# Nanobody variants against a HigA family antidote protein

The target was a bacterial addiction module antidote protein of the HigA family.

Target sequence: MTRMHNPPHPGETLREDVLPALGLNVTAAAEQLRVTRAALSRVLNGRAAISPEMALRIEGWLGIENGGRADTWLSQQAAYDLWKARKAGAPKVTKASIAQSTSAA

Starting nanobody, numbered sequentially along the chain: QVQLQESGGGLVQAGGSLRLSCAASGYTYSITFSGWYRQAPGKEREFVAAIWRSGSTSYADSVKGRFTISRDNAKNTVYLQMNSLKPEDTAVYYCAALATIGGLFPRYWGQGTQVTVSS

Computed backbone of the complex, before any changes:
Amino acid sequence: MTRMHNPPHPGETLREDVLPALGLNVTAAAEQLRVTRAALSRVLNGRAAISPEMALRIEGWLGIENGGRADTWLSQQAAYDLWKARKAGAPKVTKASIAQSTSAA
Amino acid sequence: QVQLQESGGGLVQAGGSLRLSCAASGYTYSITFSGWYRQAPGKEREFVAAIWRSGSTSYADSVKGRFTISRDNAKNTVYLQMNSLKPEDTAVYYCAALATIGGLFPRYWGQGTQVTVSS
Repeated sequence: MTRMHNPPHPGETLREDVLPALGLNVTAAAEQLRVTRAALSRVLNGRAAISPEMALRIEGWLGIENGGRADTWLSQQAAYDLWKARKAGAPKVTKASIAQSTSAA
Repeated sequence: QVQLQESGGGLVQAGGSLRLSCAASGYTYSITFSGWYRQAPGKEREFVAAIWRSGSTSYADSVKGRFTISRDNAKNTVYLQMNSLKPEDTAVYYCAALATIGGLFPRYWGQGTQVTVSS
């Protein structure tokens, strides 16, 4: 039993785990990533999503061997976004009819 | 699922040394880095040291030169050698691991081990 069933925003992982493990403050990290401090701060605080461009910057920054794969960061963002959307209530839709009237034999 | 268990804490006089261990179990997925954090009573948890999958290490300024993080991959164990201990190092020490599993970054924590440094 444990821990979180709600994925954190990937910015939380950067803020709470990656930056401390690199020994960097926000300003130094933004310089290495070649973004503005404001842009990075919005991501770190969950106010902006990790874009594909930011994910590629993280990949180059950390390297794939250290968890920098861009697709992983985007997947974490998508997981957070989906969790948040479910919490707000799933949209009402009409279930598709998946007919079994196959013409194949 | 990764489980972490710390050991090696205790009471020690200032200037002394302790070695903490963090044994990991759960064996299907990759750990991106392992690290140590500490929390003193009434304070927020703070970063102490990390070792990355590549082998690179980093340390908080307050422990540089006194603490050394290392890893034994055969035992799935991460160590924190703490030398020249000071009373301000008194805290509960937690090991943590950031893993990459199924395109996600789950974080795992141990239960913590108490380190008390007497003056």

All structures and binding outcomes described here were predicted computationally, and none came from an assay.

## Trial 1: R107V

R107V, in the binder's CDR3, greatly reduced predicted binding relative to the starting design. R107 had lain against target D17 and formed a salt bridge with it. The variant could not be placed reliably on the target, plausibly because a short, uncharged valine could not replace that pairing.

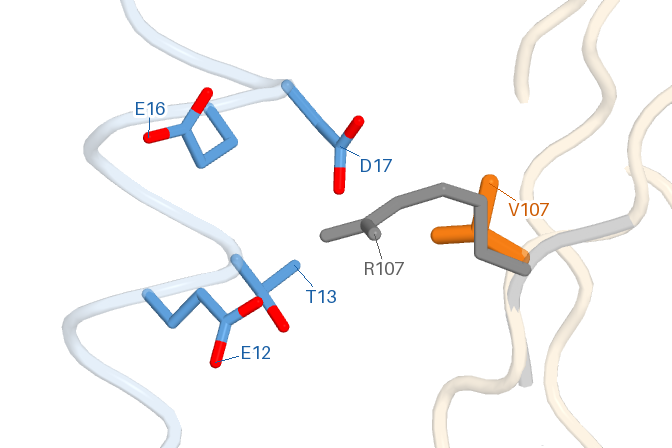
R107V overlaid on the starting pose, with the old side chain gray, the new one orange, and target E12, T13, E16 and D17 blue. Only one of the repeated predictions is pictured each time, with dashes for its possible hydrogen bonds; the text goes by what most predictions agree on, which may be fewer bonds.

## Trial 2: S58N

The CDR2 mutation S58N ranked higher and gave the current lead. Serine had hydrogen-bonded to the backbone of target A21. Asparagine bonded to the backbone of target L22 instead and rested against both residues, so its longer reach may have improved the fit. Binder T100 also gained contact with target T72.

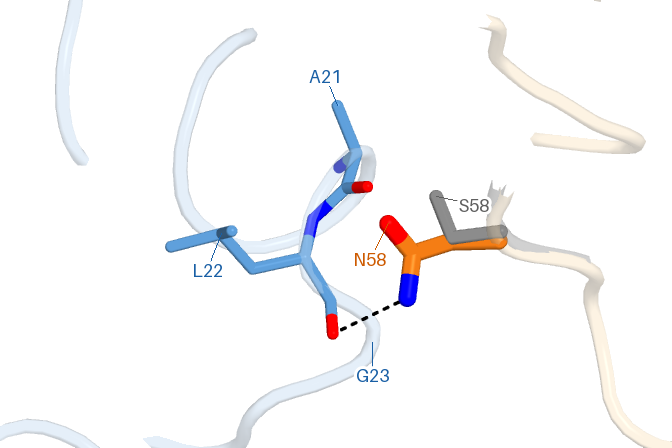
S58N beside target A21, L22 and G23.

## Trial 3: F33Y and N58D

Combining F33Y in CDR1 with N58D made predicted affinity far lower. In the current lead, F33 touched target D17 and A21, and N58 bonded to the target backbone. The variant had no dependable pose. An added hydroxyl, or a carboxylate facing backbone carbonyls, could have been costly, but the trial did not separate them.

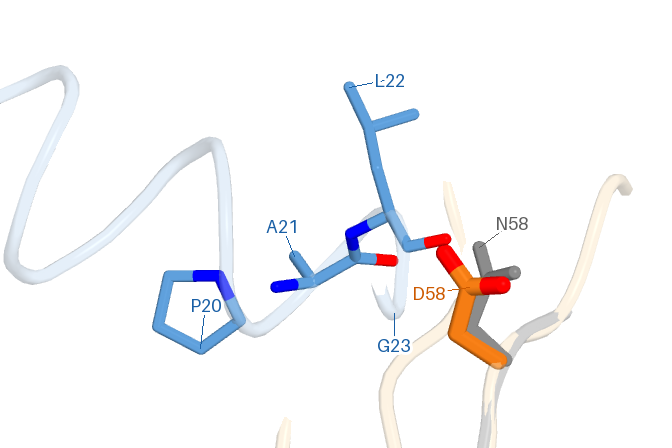
N58D overlaid on the earlier pose, near target P20, A21, L22 and G23.

## Trial 4: T32Q and N58W

T32Q in CDR1 and N58W were together predicted to be harmful. Q32 kept threonine's contacts with target N66 and G67 and added a hydrogen bond to the G67 backbone. W58 still touched target L22 but lost the bond to its backbone and the contact with target A21. Those losses may have outweighed the gains.

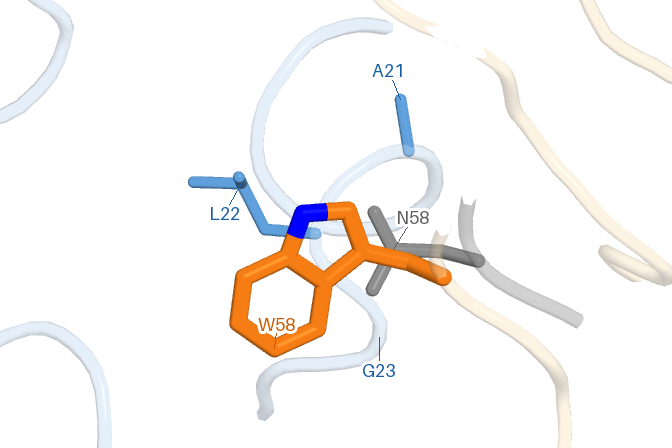
N58W with target A21, L22 and G23.

## Trial 5: L104G and P106A

Predicted binding improved with the CDR3 mutations L104G and P106A, and both entered the current lead. L104 had leaned on target Q76, which glycine only grazed, and neither residue at binder position 106 made lasting contact. However, binder G103 gained a backbone-to-backbone hydrogen bond with Q76, binder F105 reached target G67, and the backbone of binder R53 bonded to target N66. A more flexible loop may have settled better, though neither mutation was tested alone.

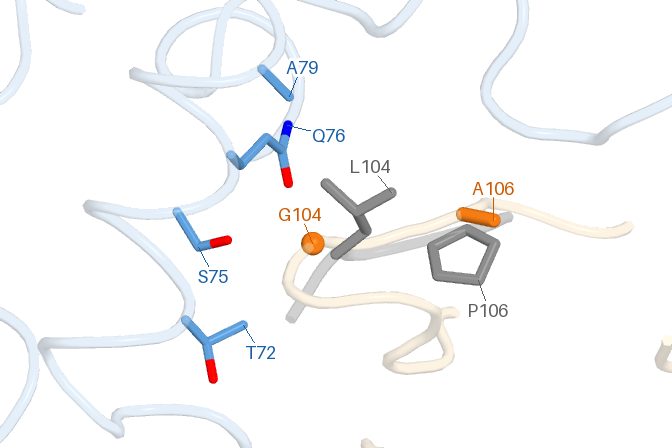
L104G and P106A near target T72, S75, Q76 and A79.

## Trial 6: W52L and R53G

The CDR2 pair W52L and R53G ranked lower than the current lead. Leucine lost tryptophan's contact with target L22 and its hydrogen bond to the backbone of target A21. Glycine kept the backbone bond to target N66 but gave up arginine's contact with target E65. Binder N58 also let go of L22, suggesting that the smaller side chains left this patch poorly covered.

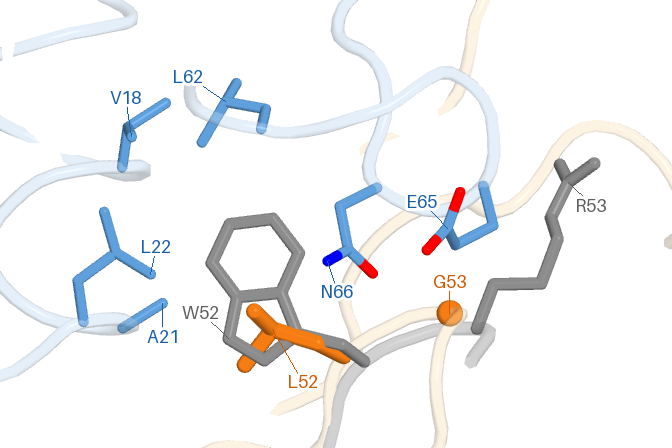
W52L and R53G with target V18, A21, L22, L62, E65 and N66.

## Trial 7: G104Y

G104Y was predicted to be very harmful. Tyrosine touched much more of the target than glycine had, spanning M4, S75, Q76 and A79. Yet the backbone bonds from binder G103 to target Q76 and from binder R53 to target N66 disappeared. The added surface apparently did not compensate.

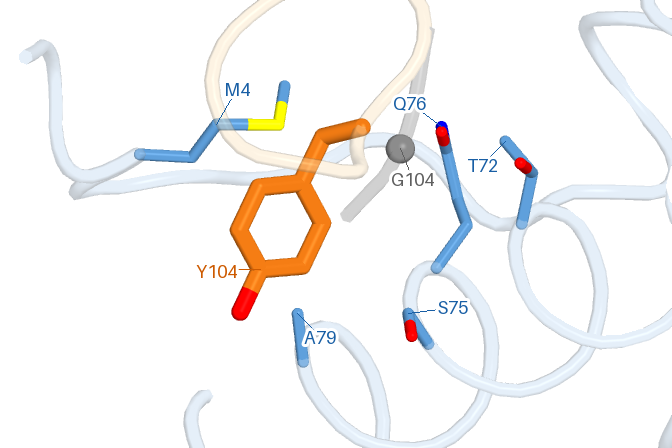
G104Y beside target M4, T72, S75, Q76 and A79.

## Trial 8: W52M, G103T and R107D

With W52M, G103T and R107D, predicted affinity was far lower, and the pose shifted. M52 lost the hydrogen bond to target A21, and T103 lost glycine's backbone bond to target S75. D107 put a negative charge beside target D17, where the salt bridge had been. Repulsion was a likely contributor, although its share could not be isolated.

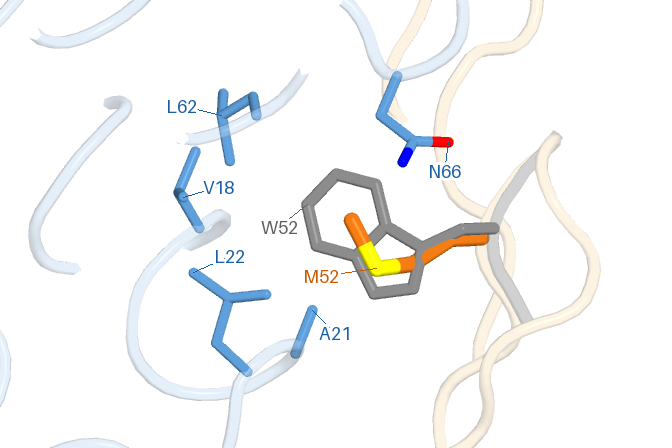
W52M among target V18, A21, L22, L62 and N66.

## Trial 9: W52Q

On its own, W52Q reduced predicted binding. Glutamine hydrogen-bonded to target N66 but abandoned tryptophan's contacts with target A21 and L22. Meanwhile, binder N58 moved its hydrogen bond from target L22 to P20. This largely nonpolar patch seemed to prefer a broad ring to a flexible amide.

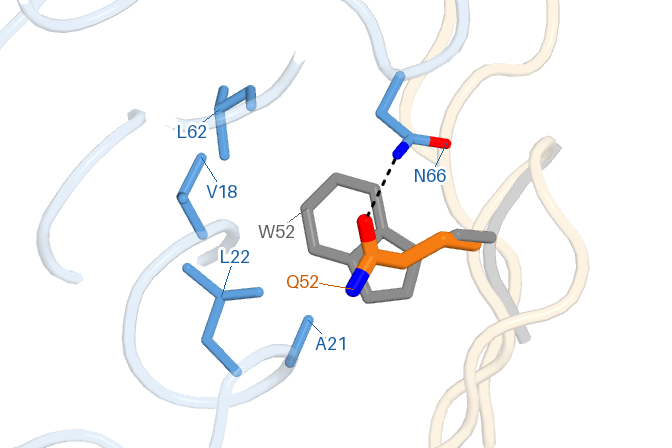
W52Q among target V18, A21, L22, L62 and N66.

## Trial 10: F105L

The CDR3 variant F105L ranked far lower. Leucine kept the contacts with target T72 and W73 and the backbone bond to target Q76, but did not reach target T13 or G67. Binder G103 also lost its bond to Q76. The aromatic ring probably filled this site in a way that the smaller leucine could not.

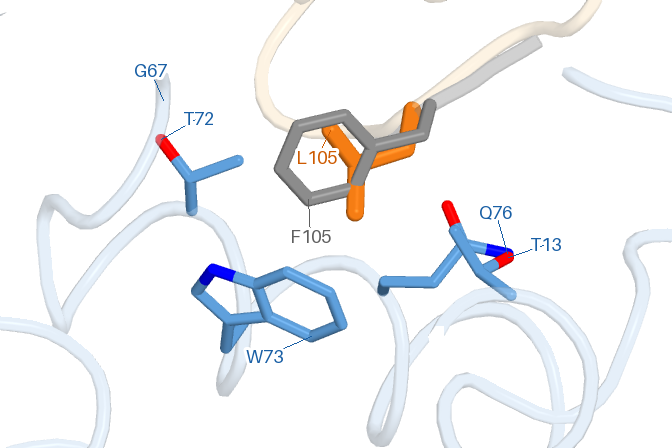
F105L with target T13, G67, T72, W73 and Q76.

## Trial 11: G104S

G104S sharply reduced predicted binding. Like glycine, serine only brushed the target, but the backbone bond between binder G103 and target Q76 was lost. That so small a side chain had this effect suggested a problem of backbone geometry more than bulk.

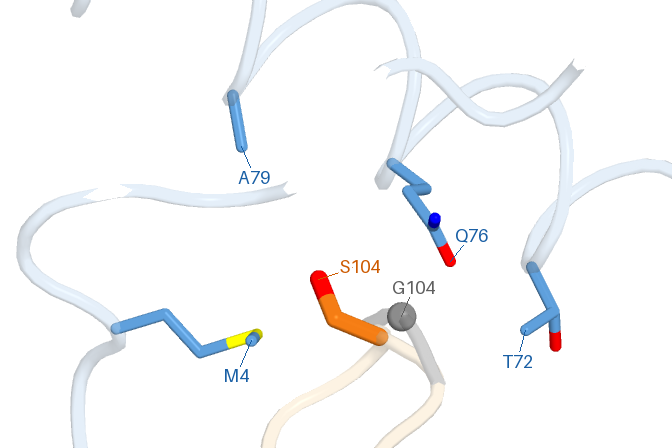
G104S near target M4, T72, Q76 and A79.

## Trial 12: A50F

Predicted affinity was lower with A50F in CDR2. Both side chains touched target A21, and the variant added contacts from binder F33 to target V18 and from binder R53 to the backbone of target E65. The contacts did not explain the decline.

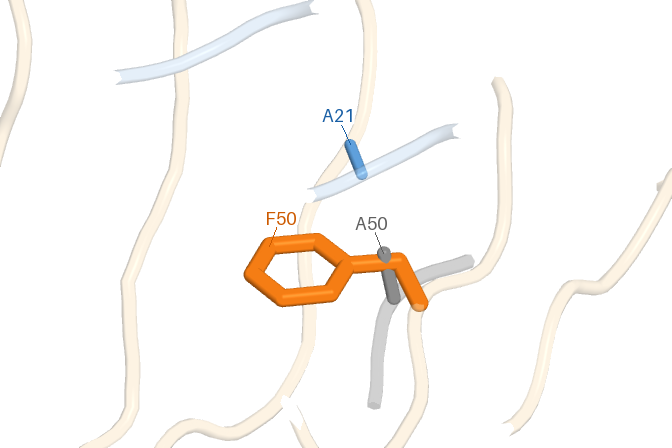
A50F beside target A21.

## Trial 13: G104L and F105I

Together, G104L and F105I ranked lower. L104 settled against target S75 and A79, while I105 lost phenylalanine's contacts with target T13 and G67. Binder G103 lost its bond to target Q76, although binder Y37 gained bonds to target E16 and D17. Removing the ring was a plausible cause, as with F105L, but either mutation could have contributed.

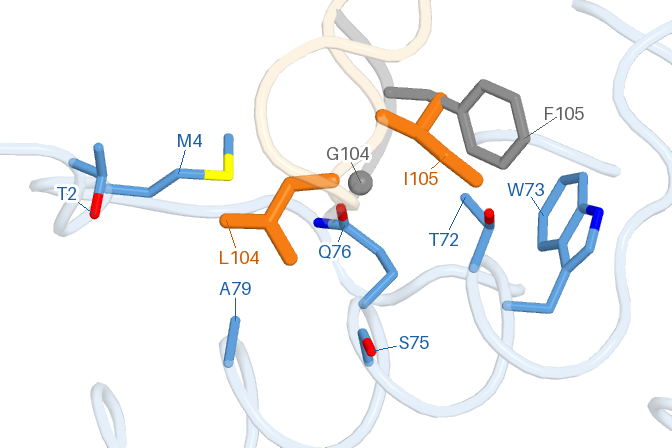
G104L and F105I with target T2, M4, T72, W73, S75, Q76 and A79.

## Trial 14: W52I, N58M and R107N

W52I, N58M and R107N were jointly predicted to be very harmful, and no reliable pose emerged. The replaced side chains had supplied hydrogen bonds to the backbone of target A21 and L22 and the salt bridge to target D17. Removing them together probably left too little to orient the binder.

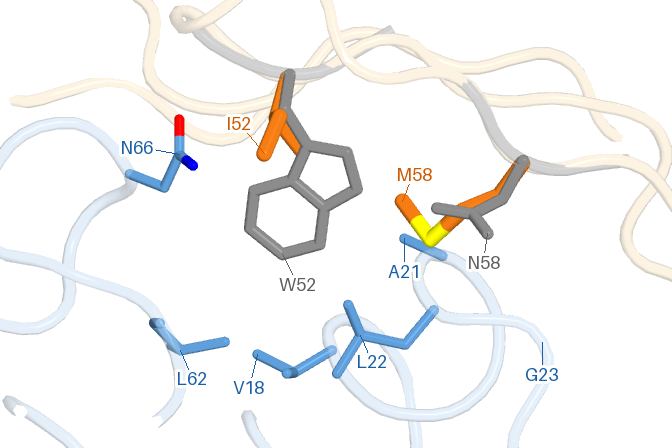
W52I and N58M overlaid on the earlier pose, near target V18, A21, L22, G23, L62 and N66.

## Trial 15: T32N, F33L and G104L

T32N, F33L and G104L together improved predicted binding, and this variant became the current lead. N32 and L33 kept their predecessors' contacts, while L104 lay against target S75 and A79. Binder Y37 bonded to the backbone of target E16, binder W52 reached target V18, and binder N58 switched from target L22 to P20. The gains apparently offset the loss of binder G103's bond to target Q76, but no single mutation could be credited.

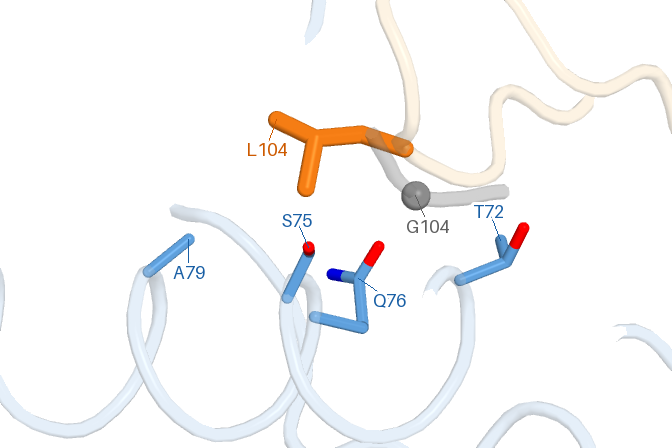
G104L beside target T72, S75, Q76 and A79.

## Trial 16: L98N, T100L and Y108F

The CDR3 mutations L98N, T100L and Y108F left predicted affinity far below that of the current lead. N98 hydrogen-bonded to target D17 but lost leucine's contact with target T13. L100 met target T72 more fully than threonine had, and binder position 108 still made no lasting contact. Binder Y37 lost its bond to target E16. Burying a polar amide at 98 may have been costly, though it was not tested alone.

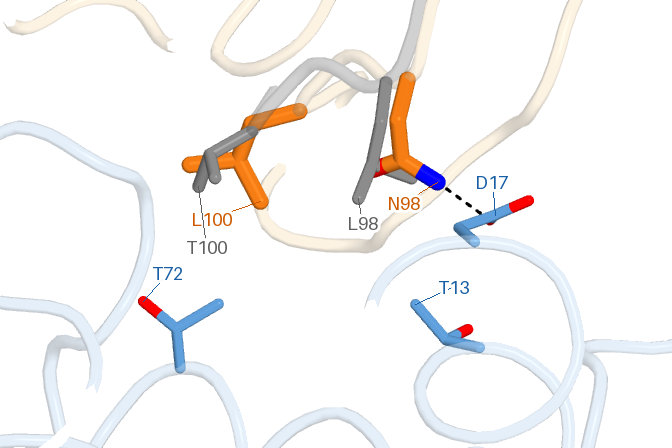
L98N and T100L with target T13, D17 and T72.

## The final design: T32N, F33L, S58N and P106A

The variant from trial 15 was the best overall and ranked far higher than the start. Its position 104 had returned to the original leucine.

Final sequence: QVQLQESGGGLVQAGGSLRLSCAASGYTYSINLSGWYRQAPGKEREFVAAIWRSGSTNYADSVKGRFTISRDNAKNTVYLQMNSLKPEDTAVYYCAALATIGGLFARYWGQGTQVTVSS

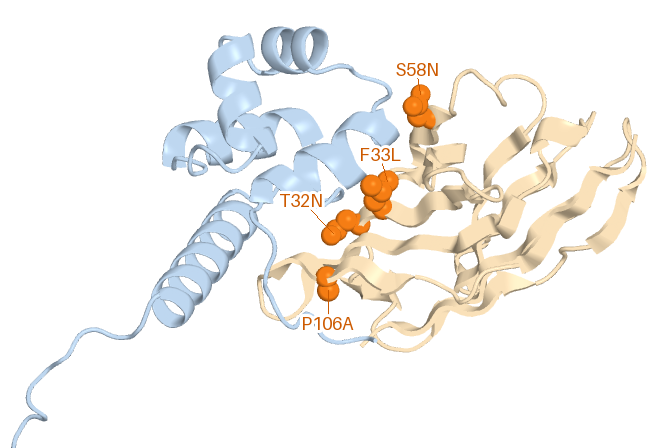
The final complex, with the target pale blue, the binder pale orange and side chains that differ from the start as orange spheres.

In the binder's CDR3, the predictions favored arginine at 107 to pair with target D17, and phenylalanine at 105 against target T13, T72 and W73. In CDR2, they favored tryptophan at 52 over target A21 and L22, a small residue at 50, and asparagine at 58 to hydrogen-bond to the target backbone. Support for binder N32, L33, L98 and A106 came only from combined mutations.

Binder position 104 depended on context. Glycine ranked far above serine or tyrosine, while leucine appeared in both higher- and lower-ranked combinations. The predictions argued against removing or reversing the charge at 107, replacing the rings at 52 and 105 with smaller side chains, and adding aromatic bulk at 50 or 104, even where it brought more contact.